Target, the helix-turn-helix domain-containing protein of the InsJ-like type (insertion element IS150) from an unclassified Paenibacillus: MSKGRRSTNHQERIDIALYCLAHDHDYRKTAEQYQVSYHQVYQWVKKYKEHGPDALQDGRGRKKQKKS

Starting nanobody (VHH, 118 residues): EVQLVESGGGLVQAGGSLRLSCAASGSDAGLYYPRWYRQAPGKQRELVASIGLTGRTEYVDSVKGRFTISRDNAENTLYLQMNSLKPEDTAVYYCWDLRYDGYITEYWGQGTQVTVSS

Folding the sequences together gives this model.
């Protein structure tokens, strides 16, 4: 039984977003290929398109996305 | 901006080997999600292989076990090692990268000819 989501790092999220974009925004194919959820892929692609690769950093492991 | 320049093409006999290079240059020359494509005369351009930032690779079935994509991030260079070449591998081979430059942008090289004689 799957116990939950696997962890991903910043470079892998960039790879996932770029894979999806290179395959005509096929979120389901991308999710299956990388063993992540459809929702994760969708959000990472959206963030990548709007703000570029730095937007895909994990806030829990890094405190670069702060508001003042 | 990045510019991609392929090299290493040529004429080679069937069963032979060839190594293609794609050098990236410009103000931000790092490769992100590079691919090799190829286009034979009268055919549509097709994906050959890709390699991501994490080193994850993807190959079209017809080249698996014969071709190896690799990258040298220090030299901003993409490679394609082509072994056991067949006449059907004859094509112009193109380097490609998908990048963020404020927008999602595709970059293409001008291509290098590979001709495999029977």
């Amino acid at each position: 039984m799957s116990k939950g989501r696997r962890s991903t790092n910043h470079q892998e999220r960039i790879d996932i977003a770029l894979y999806c974009l290179a395959h005509d925004h096929d979120y389901r194919k991308t999710a299956e290929q990388y063993q992540v959820s459809y929702h994760q892929v969708y959000q990472w692609v959206k963030k990548y398109k709007e703000h570029g690769p730095d937007a895909l950093q994990d806030g829990r492991g890094r405190k670069k996305q702060k508001k003042s | 901006e990045v510019q991609l320049v392929e090299s290493g093409g040529g004429l080679v006999q069937a069963g032979g080997s060839l190594r293609l290079s794609c050098a990236a240059s410009g103000s931000d020359a790092g490769l992100y999600y590079p691919r090799w494509y190829r286009q034979a005369p009268g055919k549509q351009r097709e994906l050959v292989a890709s390699i991501g930032l994490t080193g994850r690779t993807e190959y079209v079935d017809s080249v698996k076990g014969r071709f190896t994509i690799s990258r040298d991030n220090a030299e901003n260079t993409l490679y394609l090692q082509m072994n056991s070449l067949k006449p059907e591998d004859t094509a112009v081979y193109y380097c490609w990268d998908l990048r963020y430059d404020g927008y999602i942008t595709e970059y293409w090289g001008q291509g290098t000819q590979v001709t495999v004689s029977s």

The site was a mostly helical surface of the target, with a hydrophobic middle formed by L18, Y19, L21 and A22. In the starting model, the nanobody's Y33 (CDR1) and L98 (CDR3) covered much of that middle. On one side, its CDR2 residues L53 and T54 met the target's Q11, E12, I14 and D15, while R56 reached the target's Y34. On the other, its CDR3 residues Y100 and I104 lay against the area around the target's Y48.

Every structure and outcome here came from a prediction model, and no binding was measured. All edits were to the nanobody, whose residues are numbered sequentially rather than by an antibody scheme. Each step was compared with the parent, meaning the best design up to that point.

## Step 1: Y33F and R56T

Combining Y33F in CDR1 with R56T in CDR2 was disfavored by the calculation. In the parent, the nanobody's Y33 rested on the target's L18 and Y19, and R56 touched the target's Y34 while sitting near the like charge of its R6. The edits removed a hydroxyl and replaced a long cation with a short polar group. The variant could not be placed reliably on the target, so its contacts could not be read and neither edit could be singled out. The starting design remained the parent.

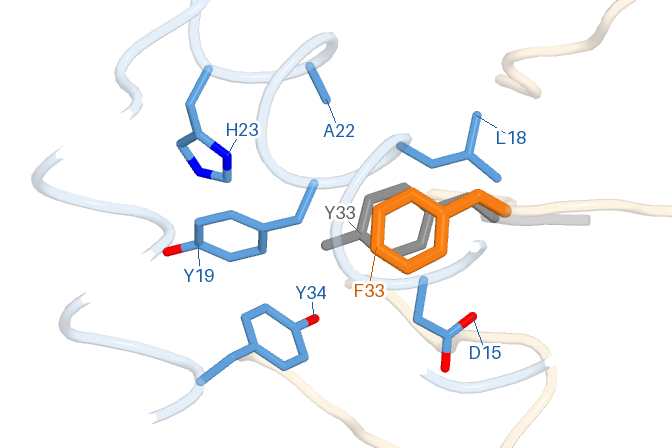
Y33F near the target's D15, L18, Y19, A22, H23 and Y34, with the old side chain in gray, the new one in orange and target residues in blue. Here and below, any dashes link polar atoms that lie close in one sampled model; the text follows the consensus of the predictions, so the two can differ.

## Step 2: R56I and Y100W

With R56I in CDR2 and Y100W in CDR3, predicted affinity increased. Isoleucine removed the positive charge near the target's R6 and lay against the target's Q33 as well as Y34. Tryptophan kept the tyrosine's contacts with the target's Y48, H51, G52 and P53, and added hydrogen bonding with Y48 that involved the backbone. Elsewhere, the nanobody's R35 gained a hydrogen bond to the backbone of the target's A22, and L53 settled against the target's D15.

Relief of charge repulsion and a broader ring at the edge of the site were both plausible causes, but their shares could not be separated. Both edits were carried forward.

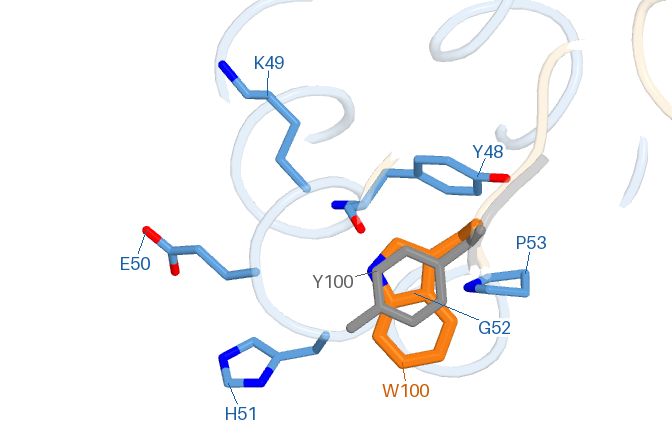
Y100W beside the target's Y48, K49, E50, H51, G52 and P53.

## Step 3: P34A

P34A, in CDR1, outperformed the parent in silico. Neither proline nor alanine made a lasting contact with the target, and the only interface change was the loss of W100's hydrogen bond to the backbone of the target's Y48. The contacts therefore did not explain the gain. Proline restricts the backbone and lacks an amide hydrogen, so alanine may have better supported the segment between the nanobody's Y33 and R35. A34 joined the parent.

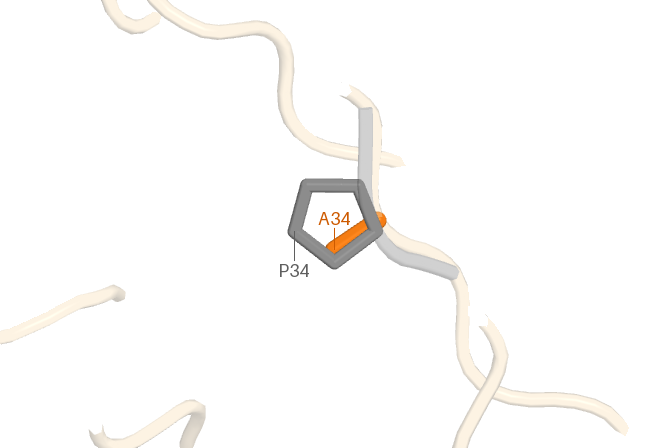
P34A, with no target residue close enough to be drawn.

## Step 4: R99Y

The CDR3 edit R99Y was predicted to impair binding severely. Arginine had only grazed the target's L18 and Y48, and tyrosine had no steady contact at all. The neighboring W100, however, lost its backbone hydrogen bond to the target's Y48. This suggested that R99 helped position the loop, a job that a stiff ring might do less well than a long, flexible side chain. The parent kept R99.

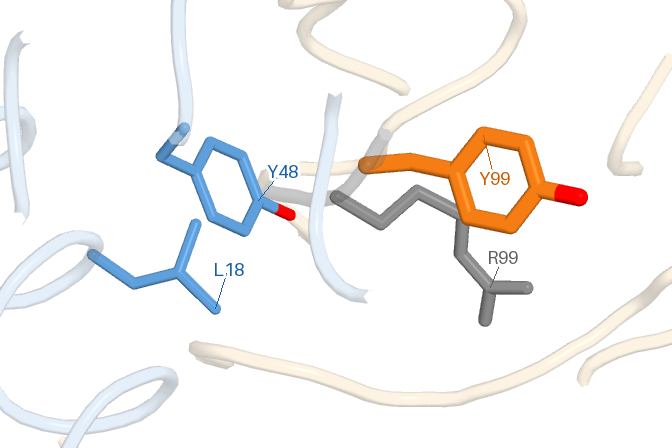
R99Y with the target's L18 and Y48.

## Step 5: I56Y

I56Y in CDR2 proved inferior by the score. Isoleucine had sat against the target's Q33 and Y34, whereas tyrosine kept Q33 but exchanged Y34 for Y19. The larger, flat side chain apparently fitted this spot less well than the branched aliphatic one, and reaching a new partner did not compensate. I56 stayed.

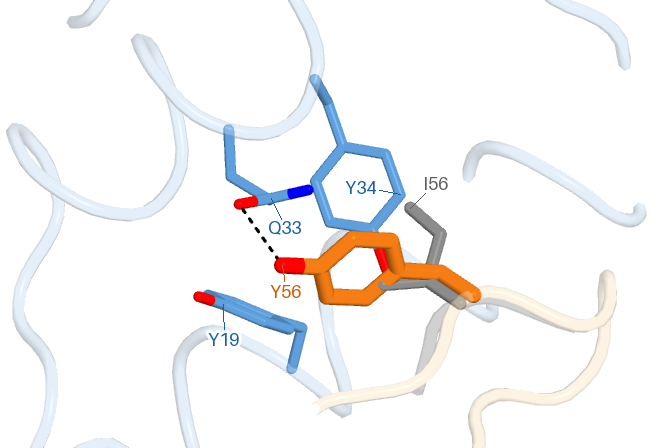
I56Y among the target's Y19, Q33 and Y34.

## Step 6: G52H and L98W

After G52H in CDR2 and L98W in CDR3, predicted affinity decreased sharply. The nanobody's G52 had been just within reach of the target's D15, and L98 had covered the target's L18, L21 and A22. The model found no dependable binding arrangement for the variant. Both edits added considerable bulk close to the same target helix, so crowding was a reasonable guess, though it could have come from either. Neither was kept.

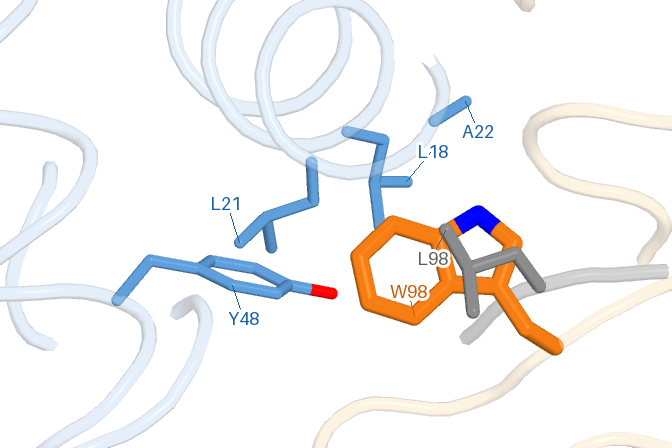
L98W, with the variant laid onto the earlier design's pose, near the target's L18, L21, A22 and Y48.

## Step 7: T54S

T54S in CDR2 left predicted affinity essentially unchanged. Serine preserved the threonine's side-chain and backbone hydrogen bonding to the target's D15. It gave up the close packing against the target's Q11, E12 and D15, and the nanobody's L53 also lost touch with Q11. The hydroxyl, a good partner for a carboxylate, thus seemed to matter more than the methyl group. With nothing gained, the parent retained T54.

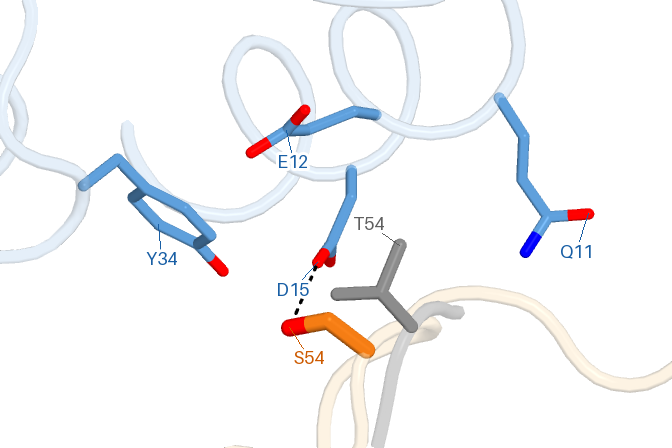
T54S near the target's Q11, E12, D15 and Y34.

## Step 8: L31F and Y103G

The pairing of L31F in CDR1 with Y103G in CDR3 was favored by the calculation. Neither position held a steady target contact before or after, but the nanobody's I104 now reached the target's K49. Glycine may have let CDR3 bend so that its neighbor sat more snugly, or phenylalanine may have changed the packing within the nanobody. The step could not distinguish these possibilities, and both edits were carried forward.

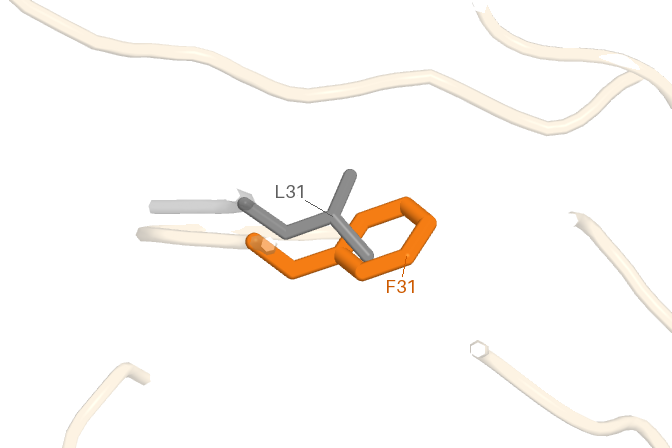
L31F, with no target residue near enough to be shown.

## Step 9: R35M

R35M in CDR1 underperformed badly in silico. Methionine still touched the target's A22, but it could not donate the hydrogen bond that arginine had made to that residue's backbone. New contacts appeared elsewhere: the nanobody's W96 met the target's A22, L98 met L21, and L53 formed a backbone hydrogen bond with Q11. These did not offset the loss, which suggested that the polar tip of arginine was worth more than extra hydrophobic contact. R35 was retained.

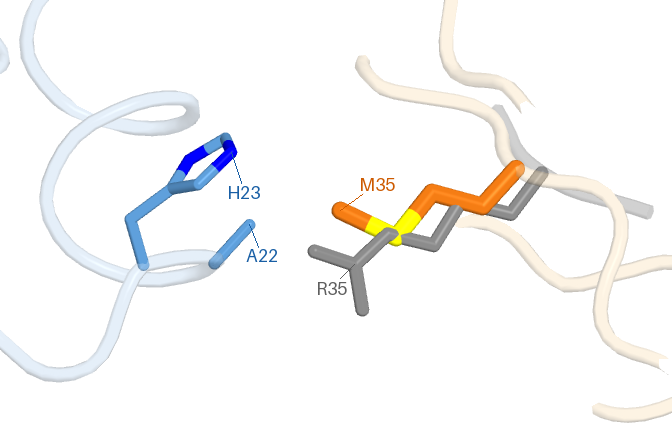
R35M next to the target's A22 and H23.

## Step 10: L98Y

Predicted affinity decreased with L98Y in CDR3. Leucine had contacted the target's L18 and A22 in this parent, and tyrosine kept both and added L21. The contacts alone did not account for the decline. A rigid ring with a polar hydroxyl may simply have suited this aliphatic patch less well than leucine, in keeping with the result when tryptophan was tried here. The parent was unchanged.

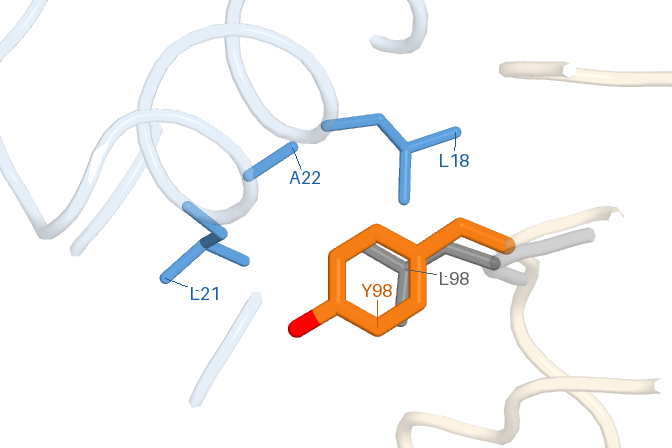
L98Y against the target's L18, L21 and A22.

## Step 11: Y32I and G52F

Together, Y32I in CDR1 and G52F in CDR2 were strongly disfavored by the calculation. The nanobody's Y32 had rested on the target's L18, while isoleucine only brushed I14 and L18. Phenylalanine pressed against the target's D15, L18 and Y19, where glycine had hardly reached D15.

Meanwhile, R35 lost its hydrogen bond to the target's A22, L53 came away from D15, and T54 came away from E12. The new ring may have acted as a wedge, although the loss of Y32 could also have contributed. Both edits were dropped.

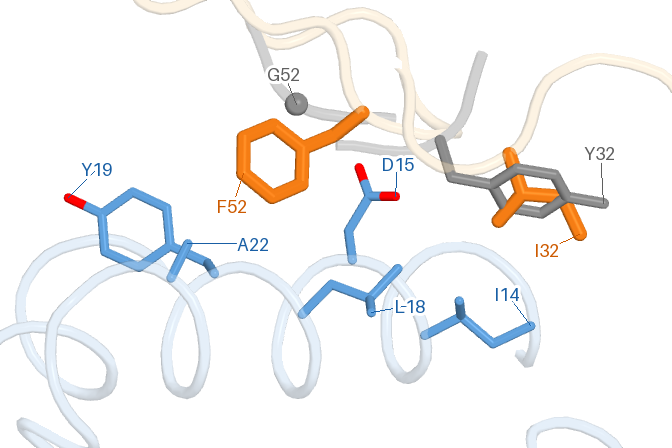
G52F and Y32I with the target's I14, D15, L18, Y19 and A22.

## Step 12: R35Y and E58M

The variant carrying R35Y in CDR1 and E58M in CDR2 was far inferior by the score. Like methionine before it, tyrosine at 35 touched the target's A22 without hydrogen bonding to its backbone. The nanobody's E58 had hydrogen bonded to the target's Y19 and H23. Its replacement lay against Y19, Q33 and Y34 but made no such bonds. The nanobody's Y33 also traded the target's A22 for D15, and I56 lost Q33.

Both edits exchanged directional polar interactions for plain packing. Since replacing R35 alone had already been costly, the effect of E58M remained uncertain. The parent stood.

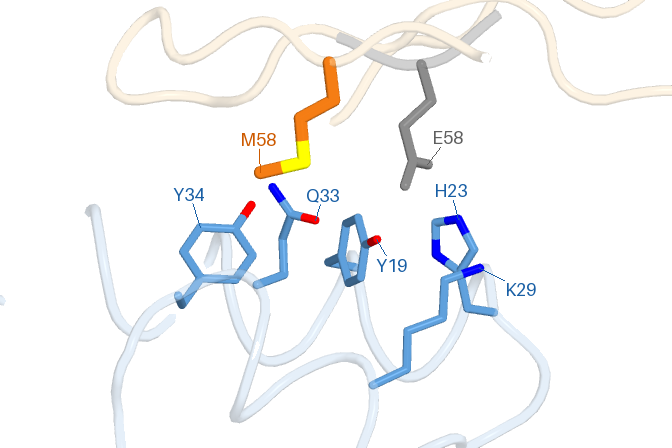
E58M among the target's Y19, H23, K29, Q33 and Y34.

## Step 13: E58Q and W100S

E58Q in CDR2 plus W100S in CDR3 was predicted to impair binding greatly, and no trustworthy complex emerged. Glutamine kept the size of E58 but removed the charge from the group that had bonded to the target's Y19 and H23. Serine removed the ring that had covered the target's Y48, H51, G52 and P53. Two separate parts of the interface may have been weakened at once, and neither edit was adopted.

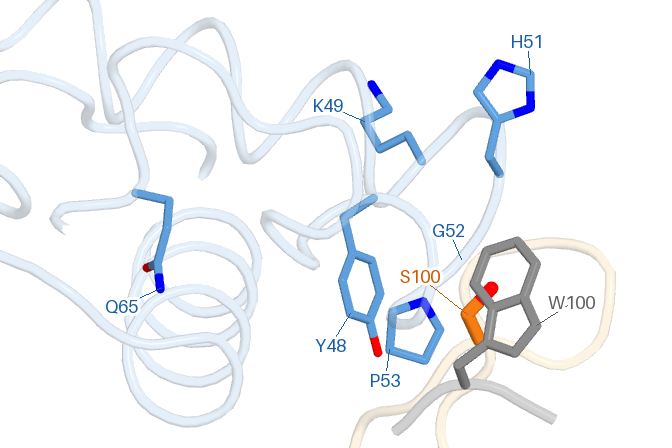
W100S near the target's Y48, K49, H51, G52, P53 and Q65.

## Step 14: L98F and R99K

The adjacent CDR3 edits L98F and R99K underperformed by a wide margin in silico. Phenylalanine added the target's L21 to leucine's contacts with L18 and A22, and lysine skimmed L18 and Y48 just as arginine had. The only loss was between the nanobody's Y33 and the target's Y19, which seemed little for so large a drop. An awkward ring at 98 or the missing guanidinium at 99 would each fit the earlier steps. The parent kept both residues.

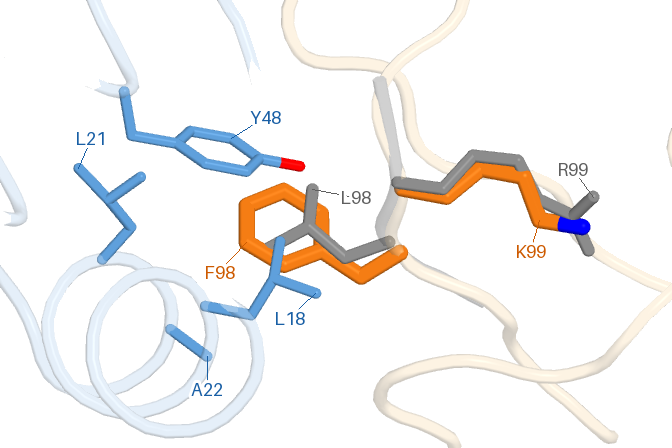
L98F and R99K with the target's L18, L21, A22 and Y48.

## Step 15: I56V and I104F

Predicted affinity decreased steeply with I56V in CDR2 and I104F in CDR3. Valine still met the target's Q33 and Y34, and phenylalanine still met its L21, Y48 and K49, so the unchanged partners offered no explanation. Valine is one carbon smaller than isoleucine and phenylalanine is larger and flatter, so either might have fitted the same surface less closely. Both isoleucines stayed.

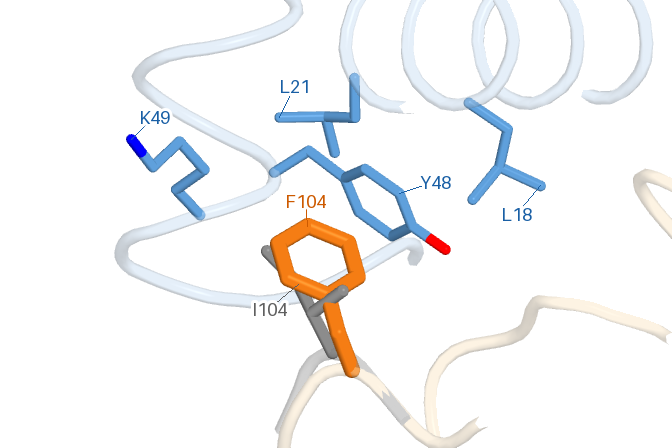
I104F beside the target's L18, L21, Y48 and K49.

## Step 16: G52P

The calculation heavily disfavored G52P in CDR2. Proline made only glancing contact with the target's D15 and Y34, where glycine had skimmed D15. The nanobody's next residues were disturbed, with L53 losing the target's I14 and T54 losing its packing against E12 and D15. Taken with the histidine and phenylalanine variants, this suggested that CDR2 needed glycine's small size or backbone freedom to seat itself. G52 remained in the parent.

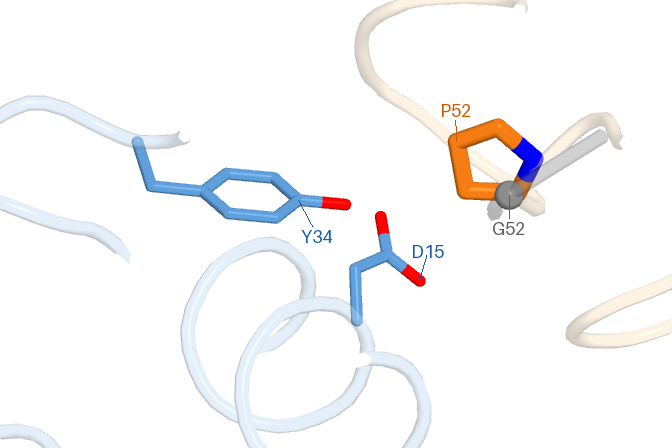
G52P near the target's D15 and Y34.

## Step 17: Y33F and T54D

Y33F in CDR1 with T54D in CDR2 was inferior by the score. Phenylalanine preserved the tyrosine's contacts with the target's L18, Y19 and A22. Aspartate lost threonine's hydrogen bonding to the target's D15 and placed a negative charge beside it, while gaining a hydrogen bond to the target's Y34. The nanobody's L53 also lost the target's I14, and I56 lost Q33.

Charge repulsion was the more obvious explanation, but Y33F had also been part of the disfavored pair in step 1 and could not be cleared. Neither edit was kept.

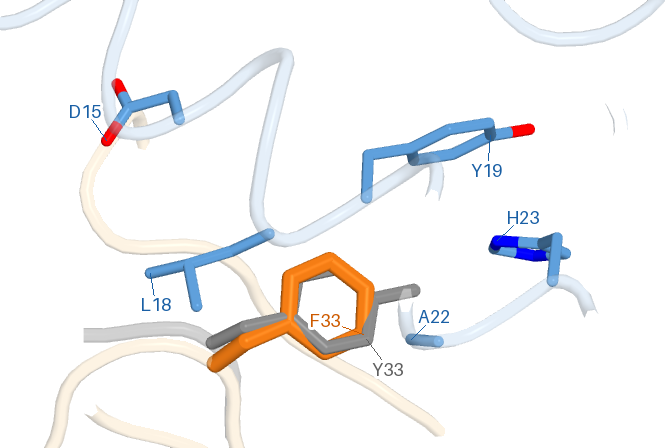
Y33F with the target's D15, L18, Y19, A22 and H23.

## Step 18: R99H

R99H in CDR3 was predicted to impair binding markedly. Histidine lost arginine's faint contact with the target's L18 and Y48, and W100 lost its backbone hydrogen bond to Y48, just as with tyrosine. That repetition supported the inference that R99 helped organize CDR3. The edit was not carried forward.

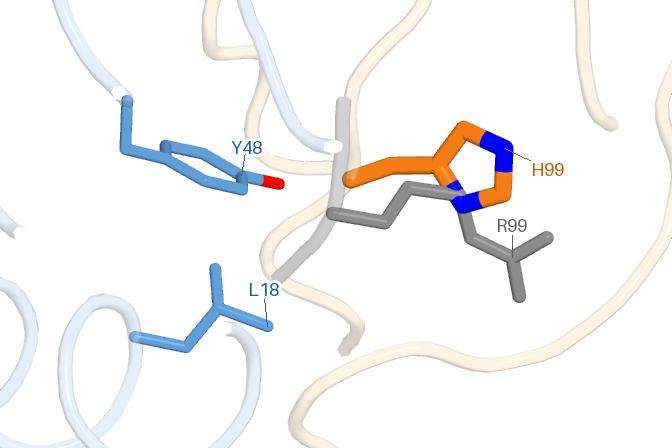
R99H with the target's L18 and Y48.

## The best design and what the predictions favor

The overall best was the design from step 8, carrying L31F, P34A, R56I, Y100W and Y103G. It was far superior to the start by the score, and its interface was predicted with confidence.

Final sequence: EVQLVESGGGLVQAGGSLRLSCAASGSDAGFYYARWYRQAPGKQRELVASIGLTGITEYVDSVKGRFTISRDNAENTLYLQMNSLKPEDTAVYYCWDLRWDGGITEYWGQGTQVTVSS

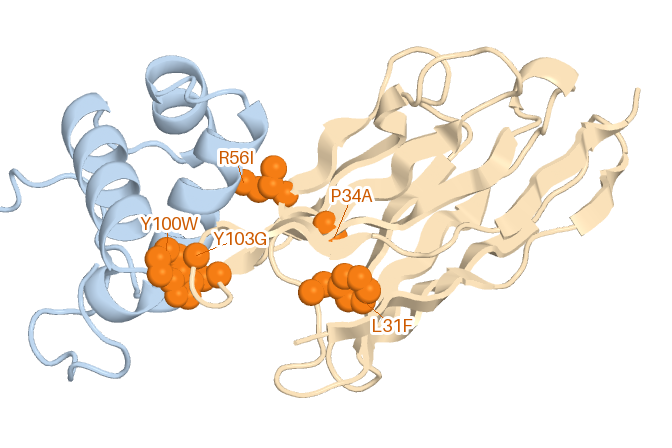
The whole final complex, with the target in pale blue, the nanobody in pale orange and the side chains that differ from the start as orange spheres.

The predictions favored a closely fitted hydrophobic core over the target's L18, Y19, L21 and A22, supplied by the nanobody's Y32, Y33, L98 and I104. On the flanks, the best design had tryptophan at 100 against the target's Y48 to P53 region, leucine at 53 against its Q11, I14 and D15, and uncharged isoleucine at 56 against its Q33 and Y34.

Around that core, they favored specific polar partners: arginine at 35 for the backbone of the target's A22, and a small hydroxyl side chain at 54 for its D15. Glutamate at 58 served the target's Y19 and H23, though it was never edited alone. Positions with little direct contact also counted, with glycine preferred at 52, arginine at 99, alanine over proline at 34, and F31 and G103 favored as a pair.

The changes to avoid, according to the predictions, were aromatic rings at 56 or 98, replacing G52 or R99, and trading R35's hydrogen bond for packing. Like charges near the target's R6 or D15 also looked unfavorable, although that evidence came from paired edits. Touching more of the target was often no help when the fit or the hydrogen bonds suffered.